Q: The target is an HTH marR-type domain-containing protein from an unclassified Chryseobacterium.

Target sequence: MEDVQSDLLIFKLIYNYRRLIDHFGATEINILTDIKPTHIPYFMSIGHQGISNCNLLKEIKVTRQGVSKAVKELENKGMIYTAKNEDDARSMMIFLTEDGKKLYEILGKLFGAVTKEYVNLLGKNKYTELLNSLSTIISFHDKPTSRYEQLLEK

Starting binder sequence: SYELALKAVDNIIDVLEDLLKDGIEPNIAARVAEILFKFNGLDKLNSKEIRQAFREKMDEVFEKYGVGLSEFSDRQKKFLEYLENN

In silico complex, binder last:
């Protein structure tokens, strides 16, 4: 009985964290931008160097259609533009406009300050371990066979 | 503790200054500072001392970058008044 509640803890913690952050985003960040909150991770993945649509799919765990919708909205709001990928004609590059660069800097400073408070709360080592642990678990669900890669190749 | 709250204030003021240094519109920069004040729960402390410390430090940055009250929207003026009152 106690073991069942302990086993559920990770799911409850992730759910609670997501709900608290989504609520804060919906009430506070929407004053800074009219970008849909669900599209902010797509936007923040572009950066000053730009990103290909293929690499954006790898960073955001959504469908190709979901990426296309986010890119179209961001372009319609004047935050990004697209161009032909000179290294791969079958993909496109996504870049920030000047307005996009300003918003990227603002949101970057905001999120940077939030993560600095997490580091102050936990200490750098615990925060880094938290990130590594989450990344490992996410990678497991994204490609559960990656741990057996030597057996899968040839 | 009061010391932890003051550290949070200093971190927010650093962000405000960085944004103004980079040429971000003062009304937007102040709004980011307000968002971070609320994120840290400083608005829930009901501490006149913390509100006054934050307002004083904001004013120091505003003065350093030549920012006057005329540059703020009514919403941001209301937040600044909240920091000064009570």
């Amino acid at each position: 009985m106690e073991d069942v509640q302990s086993d559920l803890l990770i799911f409850k913690l992730i759910y609670n964290y997501r709900r608290l952050i989504d609520h804060f985003g919906a009430t506070e960040i929407n004053i800074l931008t009219d970008i849909k909150p669900t599209h902010i991770p797509y936007f923040m993945s572009i950066g000053h160097q730009g990103i290909s649509n293929c690499n954006l799919l790898k960073e955001i765990k959504v469908t190709r259609q979901g990426v296309s919708k986010a890119v179209k909205e961001l372009e319609n709001k004047g935050m990004i533009y697209t161009a032909k990928n000179e290294d791969d004609a079958r993909s496109m590059m996504i870049f920030l406009t000047e307005d996009g660069k300003k918003l990227y800097e603002i949101l970057g400073k905001l999120f940077g300050a939030v993560t600095k408070e997490y580091v102050n709360l936990l200490g750098k080592n615990k925060y880094t371990e938290l990130l590594n642990s989450l990344s490992t678990i996410i990678s497991f669900h994204d490609k559960p066979t990656s741990r057996y890669e030597q057996l899968l190749e040839k | 503790s009061y010391e932890l709250a003051l550290k949070a204030v200093d971190n927010i003021i650093d962000v405000l200054e960085d944004l103004l240094k980079d040429g971000i519109e003062p009304n937007i920069a102040a709004r980011v500072a307000e968002i971070l004040f609320k994120f840290n729960g400083l608005d829930k402390l009901n501490s006149k001392e913390i509100r006054q410390a934050f307002r004083e430090k904001m004013d120091e940055v505003f003065e350093k970058y030549g920012v006057g009250l005329s540059e703020f929207s009514d919403r941001q003026k209301k937040f600044l008044e909240y920091l000064e009152n009570n």

A: All structures and outcomes here come from computational prediction, and none has been measured.

Q: Is the variant with A to S at position 8, D to M at 22, N to A at 40 and F to M at 54 predicted to outperform the starting binder?

A: Yes, and it becomes the reference. In the binder's first helix, S8 forms a hydrogen bond with target E117, which alanine only grazes. D22 pairs with target K109 but sits near the like-charged E105, whereas M22 lies against both, plausibly trading a salt bridge for relief from repulsion. A40 loosens contact with target E117, and position 54 is off the interface. The edits share the credit.

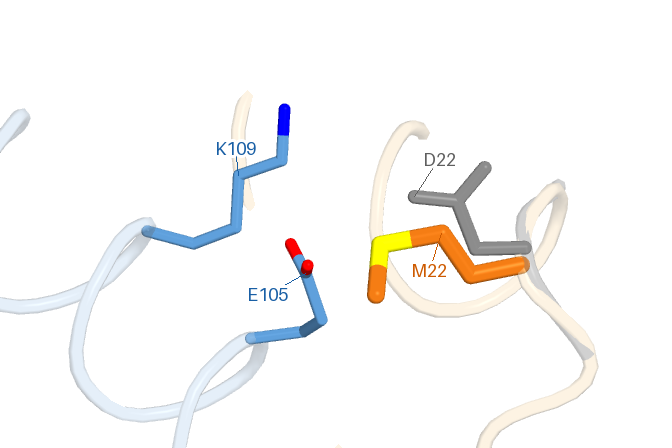
D to M at 22 beside target E105 and K109, with the old side chain gray, the new one orange and target residues blue. Dashes in these pictures mark polar contacts in a single prediction; the discussion ignores those that don't recur across predictions.

Q: What is the predicted effect on binding of I to K at position 35 and F to L at 39?

A: Negative. Both sit in the binder's second helix, facing a largely hydrophobic patch. K35 gives up isoleucine's contact with target L32, and L39 no longer reaches target Y118. The binder's K38 also loses its salt bridge to target E28. A charge and a smaller side chain probably fit this patch less well.

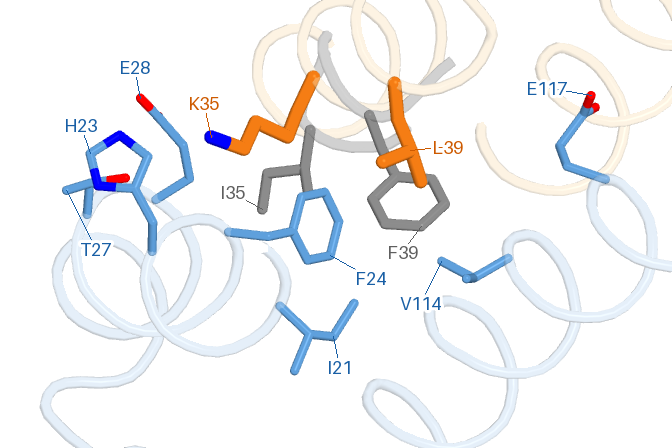
I to K at 35 and F to L at 39, near target F24, E28 and V114.

Q: Are L to R at position 4 and G to K at 68 expected to favour binding?

A: Yes, and both are carried forward. Near the start of the first helix, L4 only brushes target N120, while R4 rests against it and makes a backbone hydrogen bond. The binder's S8 gains a hydrogen bond to N120 too. Loop position 68 makes no lasting contact, so arginine is the likelier contributor, though it is not tested alone.

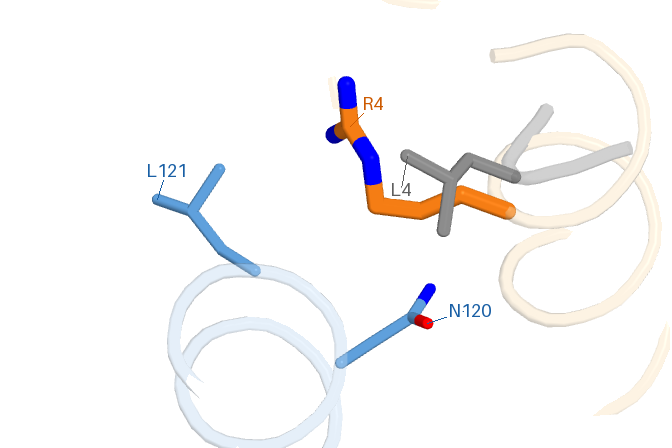
L to R at 4, with target N120 and L121.

Q: How do D to Q at position 18 and L to R at 36 affect the modelled bound state?

A: It is strongly destabilised. Q18 replaces a salt bridge to target K109 with a hydrogen bond. R36 keeps leucine's contact with target A113 and bonds to the K109 backbone, but brings positive charge close to target K116. That repulsion may contribute, and the binder's R4 and S8 also lose hydrogen bonds.

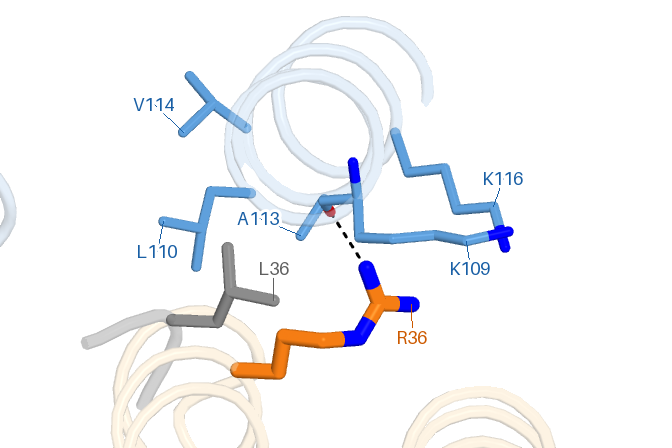
L to R at 36, among target K109, A113 and K116.

Q: Does a variant with R to N at position 4, K to R at 7, L to K at 19 and L to M at 36 beat the reference in predicted binding?

A: No, it falls far short, with no reliable placement on the target. In the reference, binder R4 and K7 touch target N120, L19 lies against I106 and K109, and L36 meets A113. A lysine at 19 might be repelled by target K109, but there are no dependable new contacts to judge from.

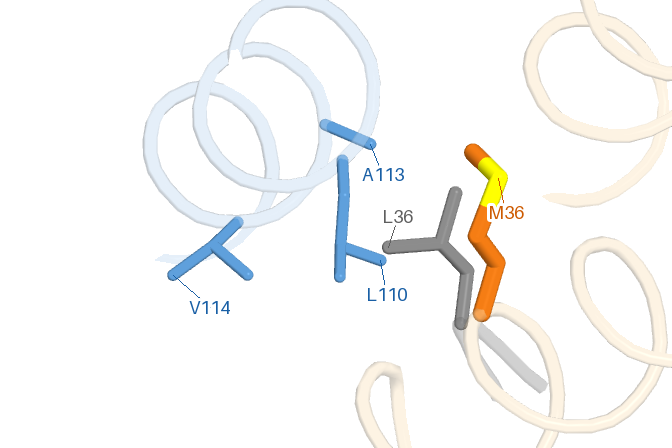
L to M at 36, with target L110, A113 and V114.

Q: What is the computed effect of R to L at position 4, K to L at 7, L to V at 19 and F to L at 39?

A: Strongly negative. L7 still touches target N120, but L4 loses the backbone hydrogen bond there. V19 falls away from target I106 and K109, and L39 from E117 and Y118. The shorter side chains seem to leave gaps at several sites.

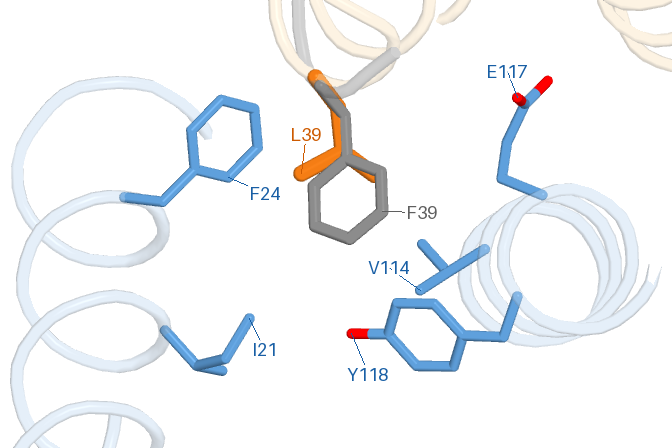
F to L at 39, facing target F24, V114, E117 and Y118.

Q: Would S to H at position 8, I to V at 28, R to T at 31 and I to Y at 35 be favourable, according to the predictions?

A: No, highly unfavourable, and the binder's position becomes uncertain. The edits replace S8, which bonds to target E117 and N120; R31, which pairs with target E28; and I35, which nestles against target F24, L32 and L110. Binder I28 has only glancing contacts. Tyrosine may be too bulky at 35, but no edit can be singled out.

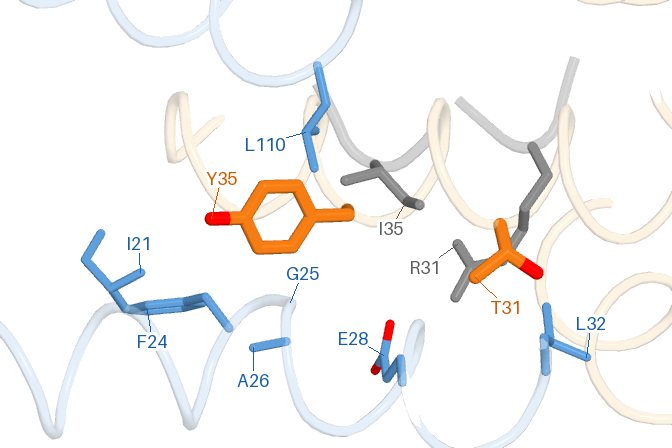
I to Y at 35 and R to T at 31, near target F24, E28, L32 and L110.

Q: What happens to the predicted bound state with M to E at position 22, N to D at 27, R to K at 31 and G to D at 66?

A: It is essentially unaltered, so the reference stays. E22 forms a salt bridge to target K109 but sits near E105, and binder D18 loses its own bridge to K109. K31 gives up arginine's bonds to target E28 for a hydrogen bond to the backbone of target I31. Positions 27 and 66 make no lasting contact. Gains and losses may cancel.

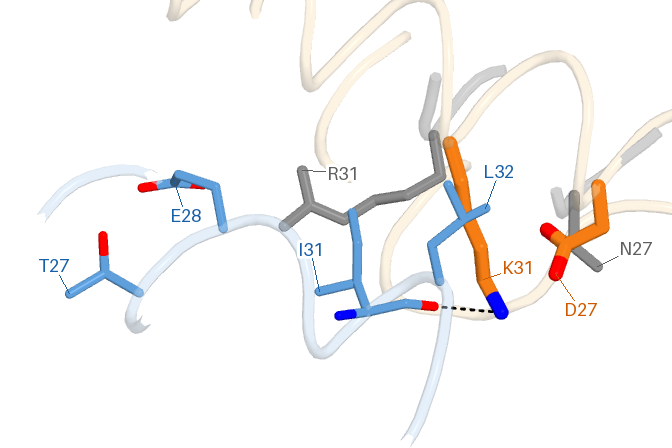
R to K at 31 and N to D at 27, near target E28, I31 and L32.

Q: Is K to E at position 21, with N to D at 27, A to L at 30 and R to K at 31, predicted to outperform the reference?

A: Yes, and this becomes the new reference. K31 again bonds to the backbone of target I31. Binder I35 shifts from target E28 toward I29 and I31, and K38 gains contact with target F24. Positions 21, 27 and 30 stay clear of the target. The edits at 27 and 31 also appear in the previous, neutral variant, so the contacts do not fully explain the gain.

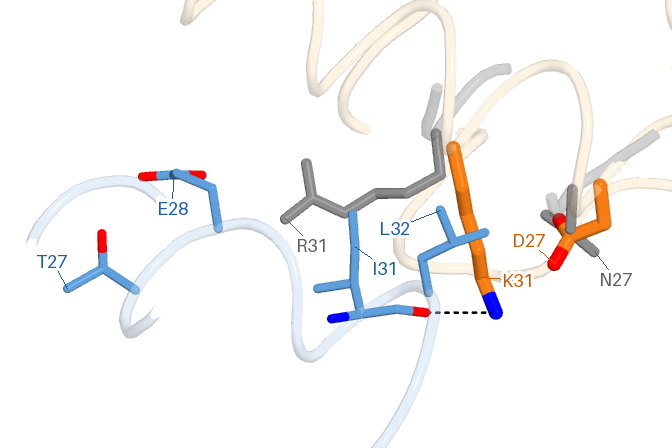
R to K at 31 and N to D at 27, with target T27, E28, I31 and L32.

Q: Briefly, how does predicted binding respond to R to V at position 4, L to Y at 19, I to F at 35 and F to V at 39?

A: Very negatively. V39 keeps only target E117, losing F24, V114 and Y118, while F35 loses target I29, I31 and L32. V4 drops the bond to target N120. Y19 does add a hydrogen bond to the backbone of target I106. Shape appears to matter at 35 and 39, since both remain hydrophobic yet touch less of the target.

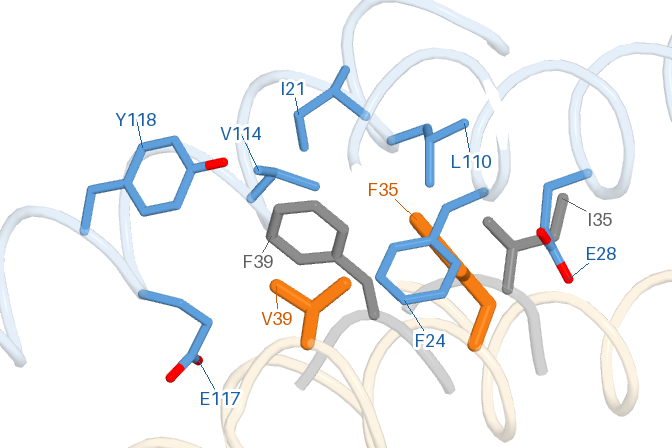
I to F at 35 and F to V at 39, near target F24, L110, V114 and Y118.

Q: Are R to Y at position 4 and S to R at 8 favourable changes in the model?

A: No, strongly unfavourable. R8 makes a salt bridge with target E117, replacing serine's hydrogen bonds to E117 and N120. Y4 leaves the target, and binder K7 loses N120 as well. The new charge pair apparently cannot make up for releasing this end of the helix.

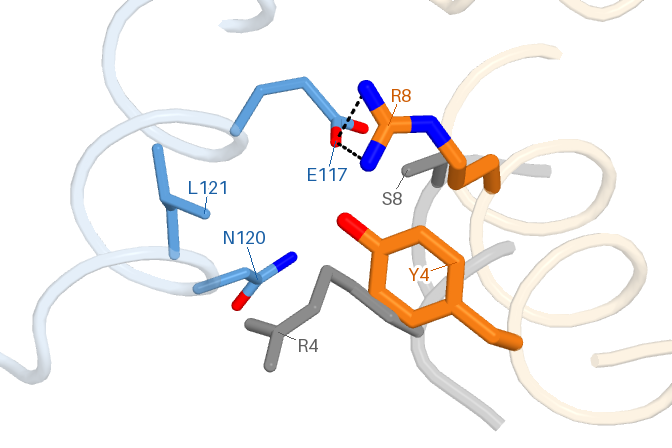
S to R at 8 and R to Y at 4, with target E117, N120 and L121.

Q: How would you characterise the computed bound state after K to S at position 7, K to R at 31, K to R at 38 and A to G at 40?

A: Destabilised. R31 and R38 both form salt bridges with target E28, but R31 loses the backbone bond to target I31, and R38 loses contact with target F24. S7 and G40 only graze target N120 and E117, respectively. The lost packing may be the cost, and glycine also tends to weaken helices.

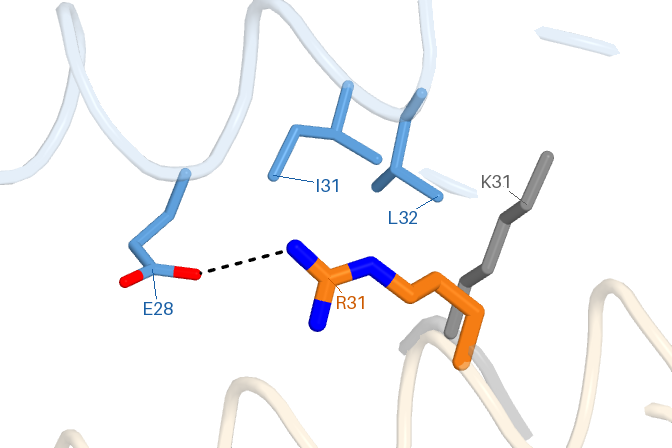
K to R at 31, beside target E28, I31 and L32.

Q: Is a variant with L to F at position 19, I to F at 24, K to E at 31 and F to Y at 39 expected to bind better than the reference?

A: No, far worse, and no convincing bound arrangement emerges. Binder L19 and loop residue I24 normally flank target I106, where two rings might crowd each other. E31 could be repelled by target E28, and Y39 adds a hydroxyl to a largely nonpolar site. These explanations remain conjecture.

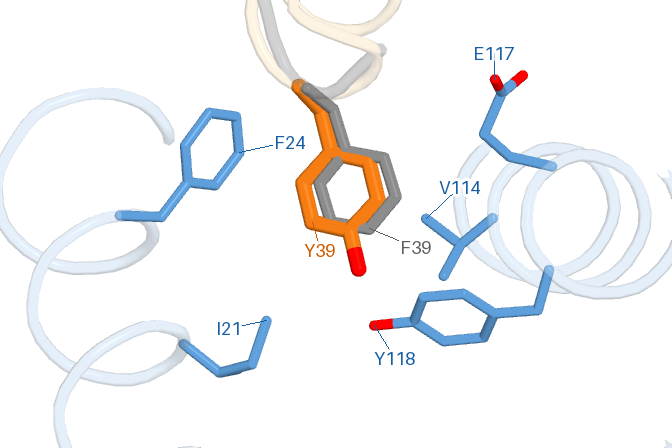
F to Y at 39, laid onto the reference pose near target F24, V114 and Y118.

Q: What effect on binding is predicted for I to M at position 35 and F to I at 39?

A: A strongly negative one. M35 keeps target F24, I29 and L110 and adds E28, but loses I31 and L32. I39 keeps target F24 and V114 but loses E117 and Y118, as leucine does. Even these conservative edits seem to spoil the fit.

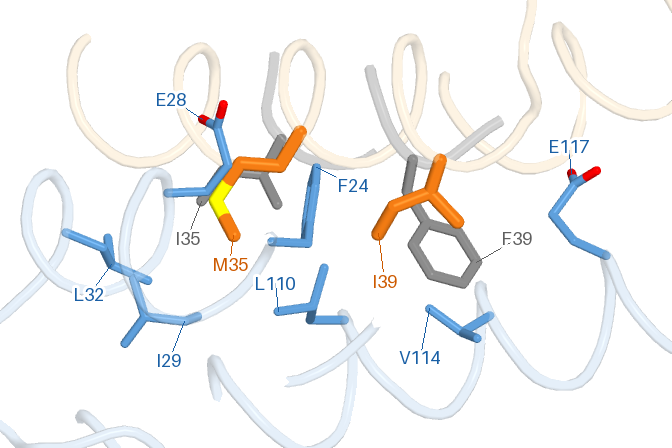
I to M at 35 and F to I at 39, near target F24, L32, L110 and V114.

Q: Do the predictions favour R to L at position 4, D to V at 18, E to T at 25 and L to E at 36?

A: No, they strongly disfavour the variant, which finds no trustworthy pose. The edits remove the side chains that form salt bridges from binder D18 to target K109 and from E25 to K102, along with R4 beside target N120. E36 puts a charge where leucine meets target L110 and A113, which is probably costly.

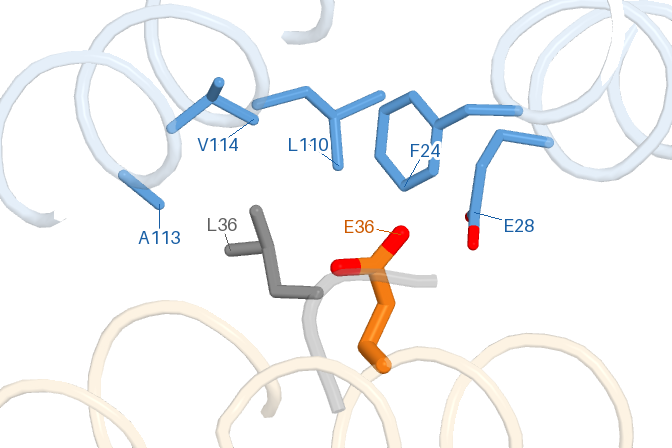
L to E at 36, near target L110, A113 and V114.

Q: What do V to I at position 15 and I to V at 24 do to the modelled bound state?

A: They destabilise it. I15 makes firmer contact with target A113, but V24 keeps only target I106 and loses K102. The neighbouring binder E25 loses its salt bridge to K102, and M22 loses target E105. The smaller residue may loosen the loop.

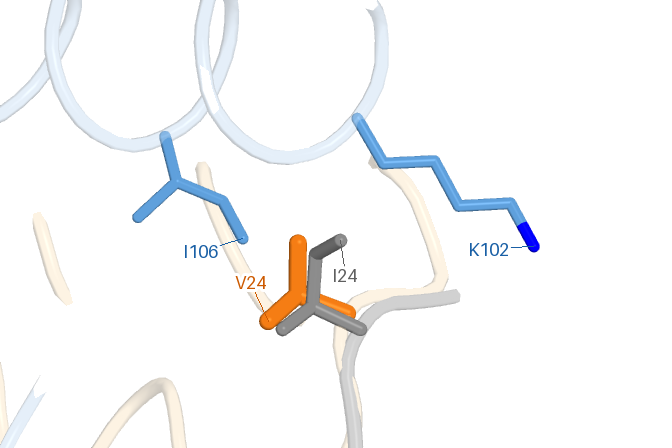
I to V at 24, with target K102 and I106.

Q: Does R to H at position 4, with D to S at 18, E to I at 25 and K to E at 38, improve on the reference's predicted binding?

A: No, it underperforms by a wide margin. H4 preserves the backbone bond to target N120. However, S18 and I25 lose the salt bridges to target K109 and K102, and E38 turns attraction to target E28 into likely repulsion. Poorer charge matching is a plausible cause.

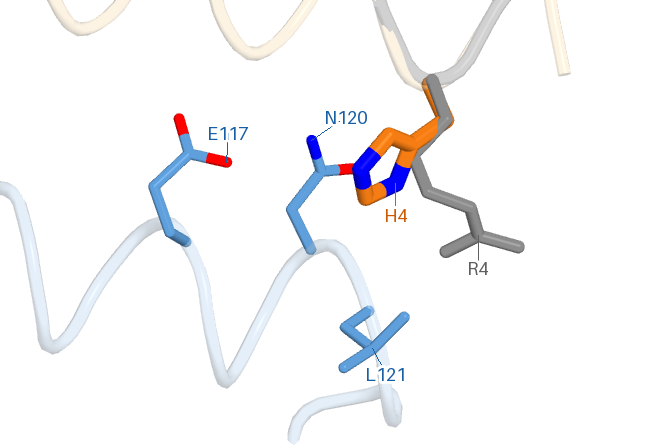
R to H at 4, near target E117, N120 and L121.

Q: In short, what is the predicted effect of S to A at position 8 and F to Y at 39?

A: Strongly negative. A8 lacks the hydroxyl that bonds to target E117 and N120, and binder R4 also loses its hold on target N120 and L121. Y39 keeps target F24 and V114 and gains a hydrogen bond to Y118, but loses its packing against Y118 and E117. Either edit could be responsible.

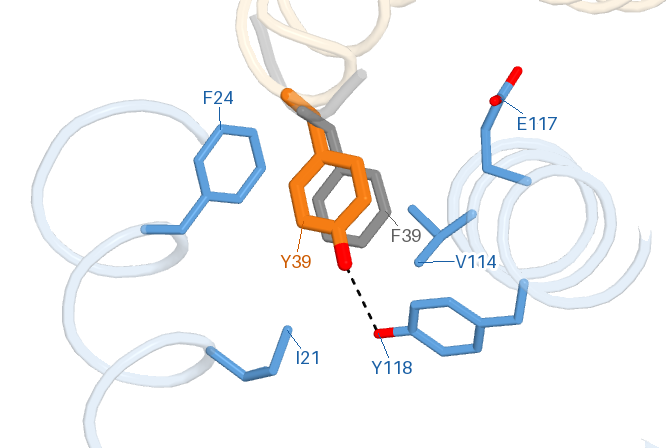
F to Y at 39, with target F24, V114, E117 and Y118.

Q: Are A to P at position 5 and A to I at 53 expected to be favourable for binding?

A: Yes, favourable, and both are kept. Neither position, in the first and third helices respectively, has lasting contact with the target before or after. An effect on the binder's own fold is possible, but the contacts do not explain the gain.

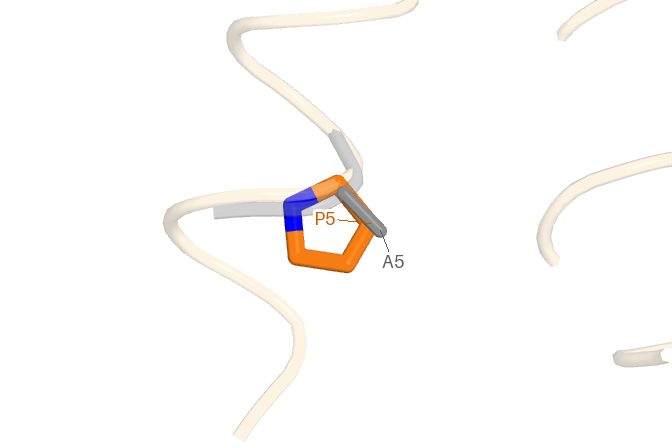
A to P at 5, with no target residue close enough to be drawn.

Q: Which design is best overall?

A: That last variant, which is predicted to bind far better than the start and has a confidently modelled interface. It carries R4, P5, S8, E21, M22, D27, L30, K31, A40, I53, M54 and K68.

Its sequence is: SYERPLKSVDNIIDVLEDLLEMGIEPDIALKVAEILFKFAGLDKLNSKEIRQIMREKMDEVFEKYGVKLSEFSDRQKKFLEYLENN

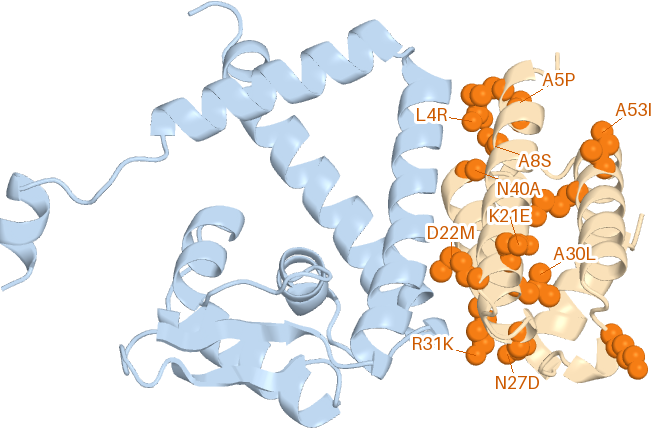
The final complex, with the target pale blue, the binder pale orange and side chains that differ from the start as orange spheres.

Q: What does this target want from a binder?

A: The predictions favour a closely fitted hydrophobic centre. Binder V32, I35, L36 and F39 cover target F24, L32, L110, A113, V114 and Y118, while L19 and I24 meet target I106. Every variant that replaces I35, L36, F39, L19 or I24 fares worse, though always with accompanying edits.

Around that centre, they favour acids at binder positions 18 and 25 for target K109 and K102, and lysine at 38 for target E28. The best design also has lysine at 31 bonding to the backbone of target I31, and methionine at 22 against target E105 and K109. Near target E117 and N120, the preferred set is R4, K7 and a small hydrogen-bonding serine at 8, with N11 also bonding to E117.

The predictions argue against charges or altered shapes in the hydrophobic centre, like charges facing target E28 or K116, and giving up close packing for an extra hydrogen bond or salt bridge.